Scientist: The target is a head decoration protein, with this sequence: MTVLTMSPTRGDLLKYELNASYCREAVTLKAGTNYALGSVLGRITASGKYRLSPDAEVVGDEGAEVATAVLIEAVDATAGDRTGLVVARGPAIVSKAALVFDASVDDAAKTAVKHAELSSAGIVPRDTA

The starting binder is a nanobody, numbered sequentially rather than by an antibody scheme: QVQLAESGGGLVQPGGSLRLSCSASGGDLSIFAMGWYRQAPGKQRELVASIQLEPLEITNYADSVKGRFTISRDNVEKRVYLEMNNLKPEDTAVYYCNAFIDDEEYWGQGTQVTVSS

Structure prediction before any mutation:
Amino acid sequence: MTVLTMSPTRGDLLKYELNASYCREAVTLKAGTNYALGSVLGRITASGKYRLSPDAEVVGDEGAEVATAVLIEAVDATAGDRTGLVVARGPAIVSKAALVFDASVDDAAKTAVKHAELSSAGIVPRDTA
Amino acid sequence: QVQLAESGGGLVQPGGSLRLSCSASGGDLSIFAMGWYRQAPGKQRELVASIQLEPLEITNYADSVKGRFTISRDNVEKRVYLEMNNLKPEDTAVYYCNAFIDDEEYWGQGTQVTVSS
């Protein structure tokens, strides 16, 4: 069986935003990860860099455990910090199916917490196609 | 079918005030956000103010209008207001109501606001 796999596009992820200039922001993504489009990110308080938002506080990366942004382009930061474009504020709607989570967010309850955190920032995840 | 109805534009002297109104009708509406954009001749359309209704009410303002304009809504009606105070000649534009309702975007026809002596 041959399966054609298409990476999500920005249109698959971002269903609505008020204004691109207002809702989007260029941020620094912390080195060490190949970030997919749709990555759910938190901001590290000490450095201002963003990483995949973990389920719980990580020593050295405190603050990132609160999801505050969604990456709208794929960015390979494996070898070093990279700039990435995110939706950082609302009003915005993103597709739940297109979101990508840190490995620590590994069940429905943890996922629901991330959805609630994004919603508090005005970035509302929805069950859309 | 969703319809937006706008009112409140007009001619006003510098320093004056106007109140724009926009109402949405069309049955049982799930409104995510409503707001106002404006377009001056030769310029791109720009955000003025918005109010997001889900999950919580969040208001947003363009920097150029902060402290002078206030967006608010009627809790009972599907209506938003833009109170525009201390109006300046650079606020002259066509003002458009915008709404995201039932996963679709809607625009009003626009209302002219002219600030001139």

Where does it sit?

Colleague: The site spans target strand residues Y16, I93, V124 and R126, loop residues including L18 and P91, and helical Y22. All structures and outcomes here are computed rather than measured, with each replacement judged by its predicted interface. Binder F32 lies across Y16, P91, A92, I93 and V124, while framework residues meet L18 and Y22. Each trial is compared with the reference, the best design so far.

Scientist: What does I58D/D103E do to the binder?

Colleague: It comes out behind in the prediction. Originally, I58 in CDR2 grazes target S120 and G122, and D103 in CDR3 forms a salt bridge with target R126. The variant cannot be placed reliably, so contacts don't reveal which replacement matters.

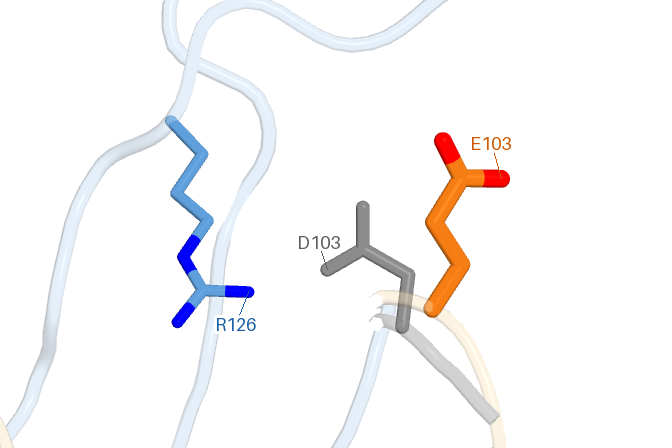
D103E is overlaid on the earlier pose near target R126, with the old side chain gray, the new one orange and the target blue. Each close-up shows one of several predicted models, with close polar atoms joined by dashes; the discussion ignores those that don't recur across predictions.

Scientist: And Q52L/F100Y?

Colleague: That pair is predicted to bind more weakly. Binder Q52 touches target P91 and hydrogen-bonds to the G122 backbone, while binder F100 rests against Y16 and I93. Leucine's side chain cannot make that bond, but with the variant's placement uncertain, the cause stays open.

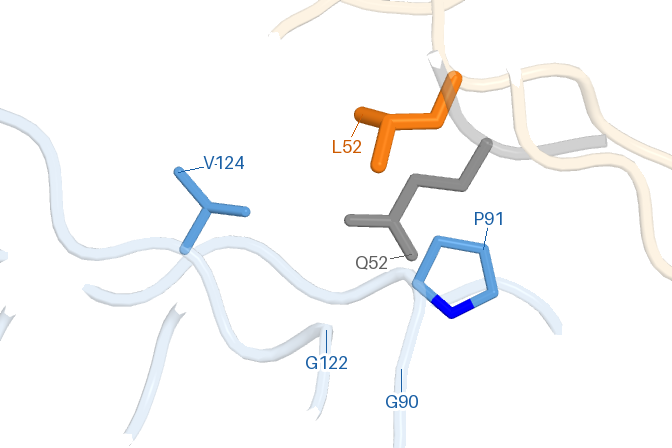
Q52L is shown with target G90, P91, G122 and V124.

Scientist: What about A33H/F100Y?

Colleague: It is predicted to bind more tightly and becomes the reference. In CDR1, A33 touched only target P91; histidine also reaches L18 and Y16, hydrogen-bonding to the latter. Binder Y100 keeps phenylalanine's partners. The histidine's polar ring plausibly helps, though neither replacement is tested alone.

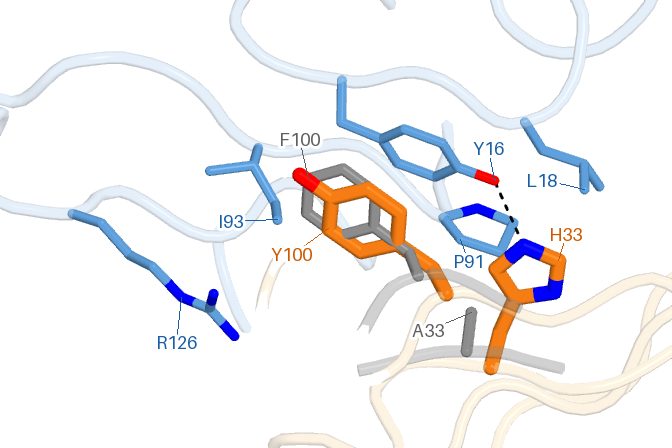
A33H/F100Y is shown with target Y16, L18, P91 and I93.

Scientist: How does S50W/Q52M fare in CDR2?

Colleague: It is predicted to destabilize the complex greatly, and is dropped. In the reference, binder S50 touches target L18, and Q52 bonds to the target backbone at G122. No dependable arrangement emerges for the variant, leaving the loss unexplained.

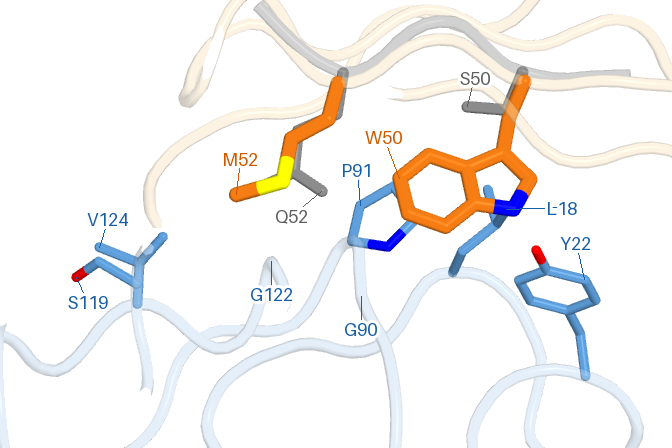
S50W/Q52M is overlaid on the earlier pose near target L18, Y22, P91 and G122.

Scientist: And S50W/L56I?

Colleague: This comes out ahead in the prediction, and both replacements are kept. Where serine met only target L18, tryptophan spreads across L18, Y22 and P91, although binder Y37 stops resting against L18. Position 56 has no consistent contact before or after. The broad indole probably covers nonpolar surface, but the pair shares the credit.

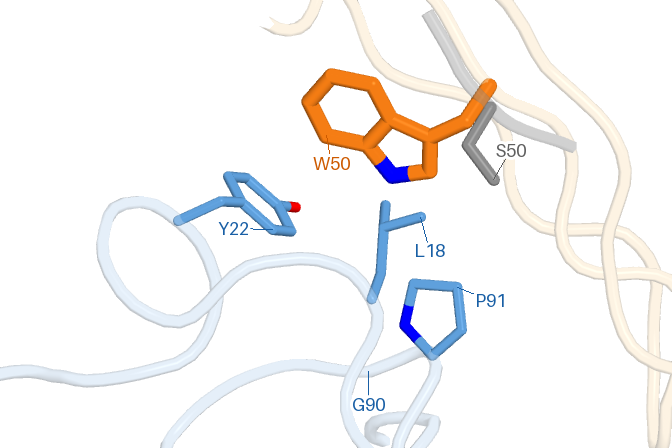
S50W is shown with target L18, Y22, G90 and P91.

Scientist: What happens with H33R/Y100F?

Colleague: Predicted binding is far worse, so the reference stands. The pair removes the histidine bonded to target Y16 and the hydroxyl of the ring lying against Y16 and I93. Long, charged arginine may suit this patch poorly, though there is no trustworthy pose to check.

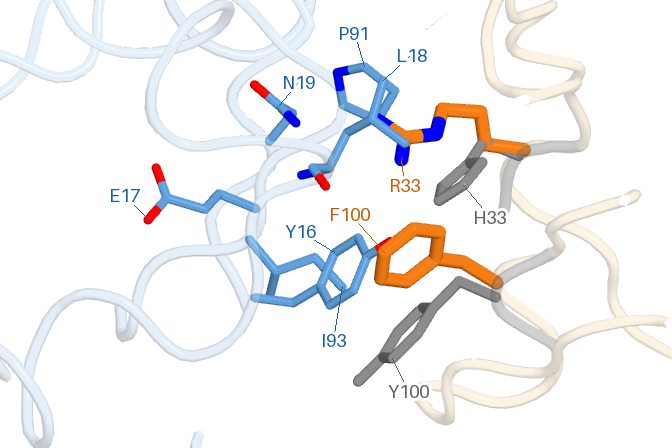
H33R/Y100F is overlaid on the earlier pose near target Y16, L18, P91 and I93.

Scientist: What about F32L/I58H?

Colleague: It is predicted to be deleterious. Leucine at binder position 32 retains target Y16, P91 and I93 but loses A92 and V124. Position 58 trades glancing contact with S120 and G122 for a brush against Y22. The smaller side chain at 32 may cover too little, though I58H could contribute.

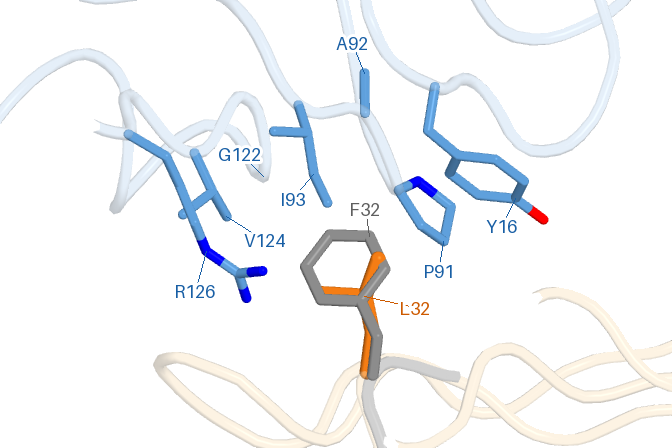
F32L is shown with target Y16, P91, A92, I93 and V124.

Scientist: And Q52M by itself?

Colleague: It is predicted to stabilize the complex and joins the reference. Methionine gives up target P91 and the G122 hydrogen bond, lying instead against G122 and V124, which plausibly suits its flexible, nonpolar chain. Binder W50 gains target G90 and a hydrogen bond to Y22, and binder P55 shifts from S119 to V124. Binder Y37 loses its bond to the L18 backbone, and E54 its salt bridge with target R126.

This design differs from the much poorer S50W/Q52M variant only by L56I, and the contacts don't explain that gap.

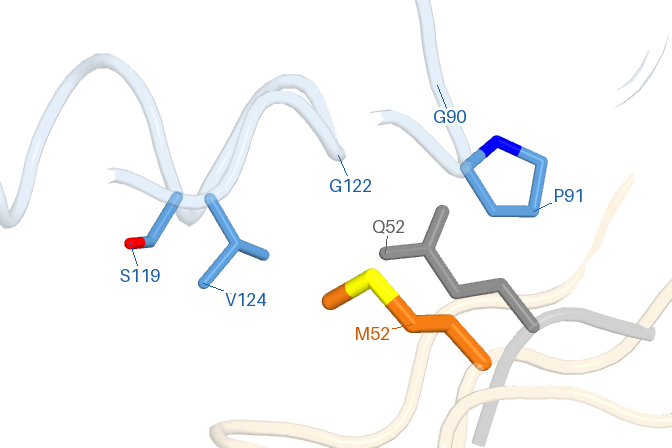
Q52M is shown with target P91, G122 and V124.

Scientist: What does Y100H do?

Colleague: The variant is predicted to bind worse. Histidine keeps target Y16 but no longer reaches I93, suggesting that this CDR3 position prefers a larger, more hydrophobic ring.

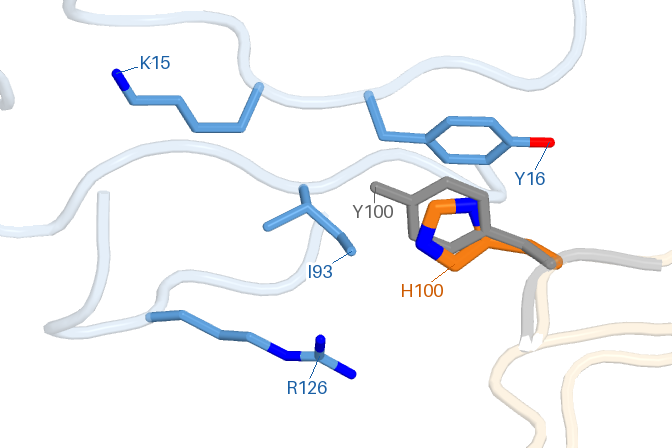
Y100H is shown with target K15, Y16, I93 and R126.

Scientist: And Y100E/E105D?

Colleague: That falls far behind in the prediction. Binder E100 touches target Y16 but loses I93. Position 105, which skimmed Y16 and L18, now skims only Y16, and binder Y37 loses a hydrogen bond that the reference makes to target N19. Putting a carboxylate against nonpolar surface is probably costly, although the replacements aren't separated.

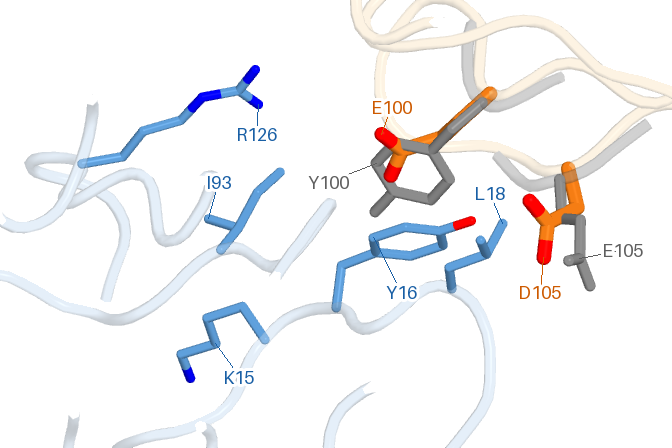
Y100E/E105D is shown with target Y16, L18 and I93.

Scientist: How about H33P?

Colleague: It is predicted to bind far more weakly, and the model finds no convincing placement. Proline cannot reproduce histidine's hydrogen bond to target Y16, and offers less reach across L18 and P91. It also constrains the backbone, so a distorted CDR1 is another possible cause.

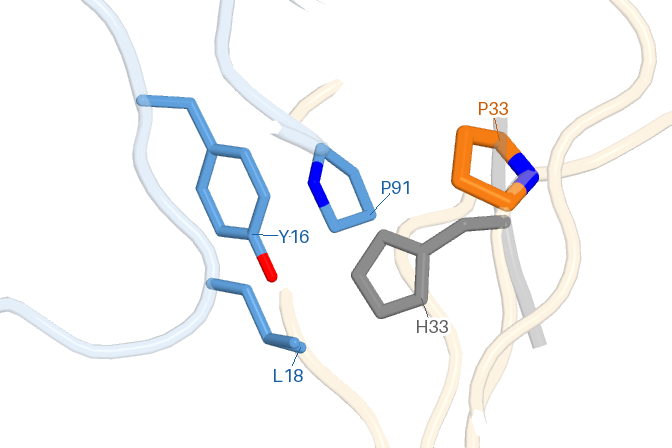
H33P is overlaid on the earlier pose near target Y16, L18 and P91.

Scientist: What comes of F32D/E105D?

Colleague: The pair is predicted to be strongly deleterious. Binder F32 covers the hydrophobic patch around target P91, I93 and V124, whereas E105 hardly meets Y16 and L18. Exchanging that ring for a short, charged group seems the likelier problem, but the variant's geometry is too uncertain to confirm it.

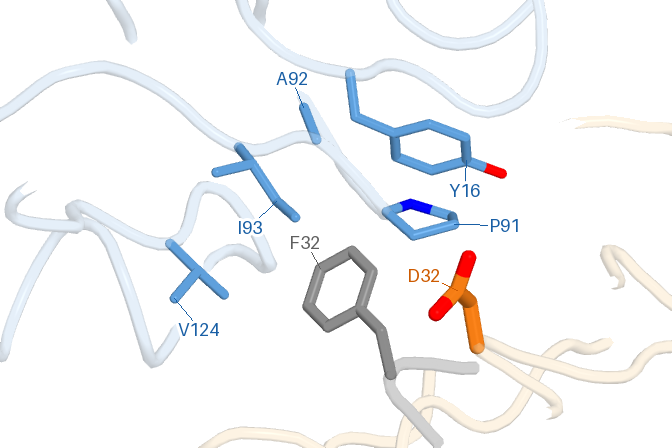
F32D is shown with target Y16, P91, A92, I93 and V124.

Scientist: And W50S/D103E?

Colleague: Much weaker binding is predicted. Serine retains only target L18, giving up G90, P91 and the hydrogen-bonded Y22. Binder E103 loses the salt bridge to target R126 despite keeping the charge, so length may matter. Binder Y37 returns from target N19 to L18, and M52 picks up P91, apparently without compensating. Either replacement could drive the loss.

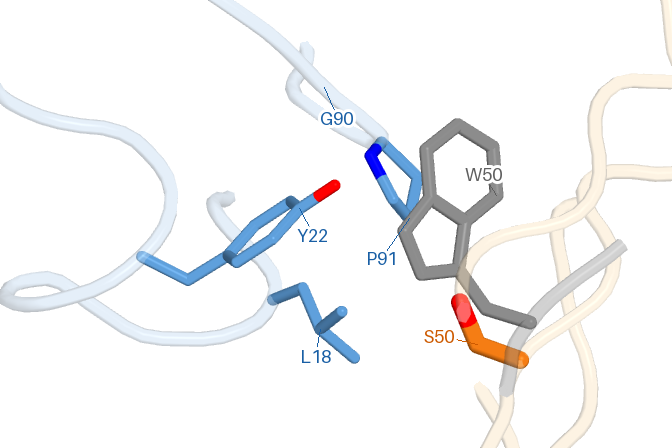
W50S is shown with target L18, Y22, G90 and P91.

Scientist: What about H33L/Y100F?

Colleague: In the prediction it comes out far behind. Leucine touches target Y16 and P91 but loses L18 and the Y16 hydrogen bond, while F100 keeps Y16 and I93. Binder F32, Y37 and L47 also lose their links to target A92, N19 and Y22, respectively. This points toward histidine's importance, though Y100F may play a part.

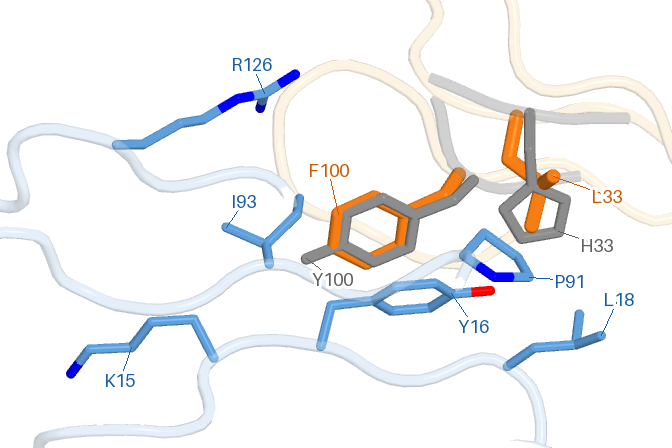
H33L/Y100F is shown with target Y16, L18, P91 and I93.

Scientist: And D28T/E105R?

Colleague: It is predicted to bind better, and both replacements carry forward. Where glutamate only grazed the target, binder R105 lies against Y16 and hydrogen-bonds to it and to the backbone of E17 and L18. Arginine's reach and hydrogen-bond donors likely suit this strand and loop. Position 28 in CDR1 makes no lasting contact either way, but an indirect contribution remains possible.

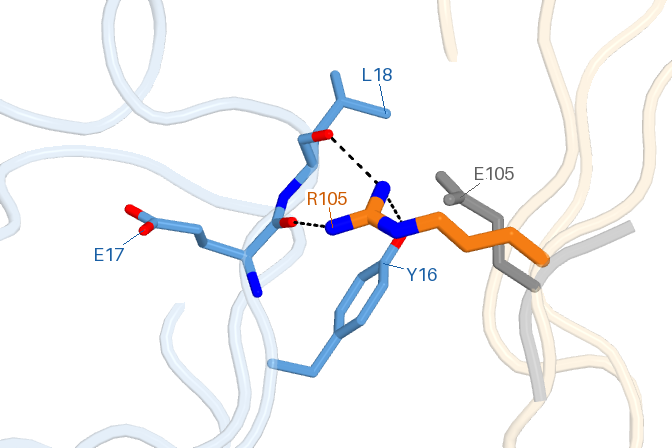
E105R is shown with target Y16, E17 and L18.

Scientist: Which design is best overall?

Colleague: The one carrying D28T/A33H/S50W/Q52M/L56I/F100Y/E105R, which comes out far ahead of the start in the prediction and has a confidently modelled interface: QVQLAESGGGLVQPGGSLRLSCSASGGTLSIFHMGWYRQAPGKQRELVAWIMLEPIEITNYADSVKGRFTISRDNVEKRVYLEMNNLKPEDTAVYYCNAYIDDERYWGQGTQVTVSS

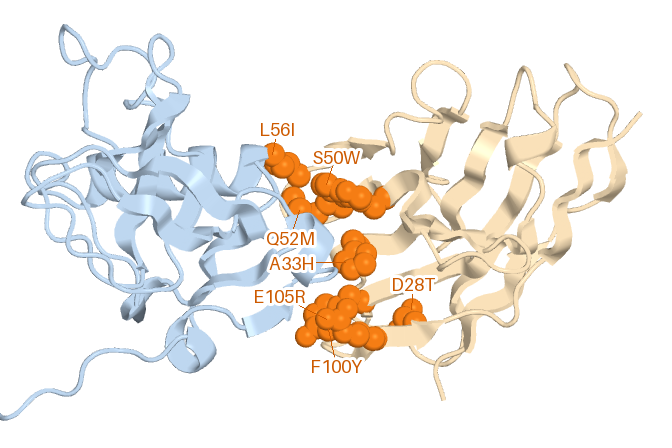
The final complex shows the target in pale blue and the binder in pale orange, with side chains that differ from the start as orange spheres.

Scientist: So what does this target want from a binder?

Colleague: The predictions favor broad nonpolar coverage with well-placed hydrogen bonds. On the binder, that means aromatic F32 over target P91, I93 and V124, tryptophan at 50 across L18 and Y22, and methionine at 52 against G122 and V124. That CDR2 pairing is favored with I56, which in the final model joins I58 against target S120. Target Y16 is surrounded by binder H33, a hydrogen-bonding ring, Y100, a large aromatic, and R105, a long donor that also reaches the neighboring backbone. Binder D103 supplies a short acid for target R126, while framework Y37 and L47 engage N19, L18 and Y22.

They disfavor proline at 33 and histidine at 100. On the less direct evidence of paired replacements, they also disfavor leucine or arginine at 33, a smaller side chain at 32, acids at 32 or 100, and a longer acid at 103.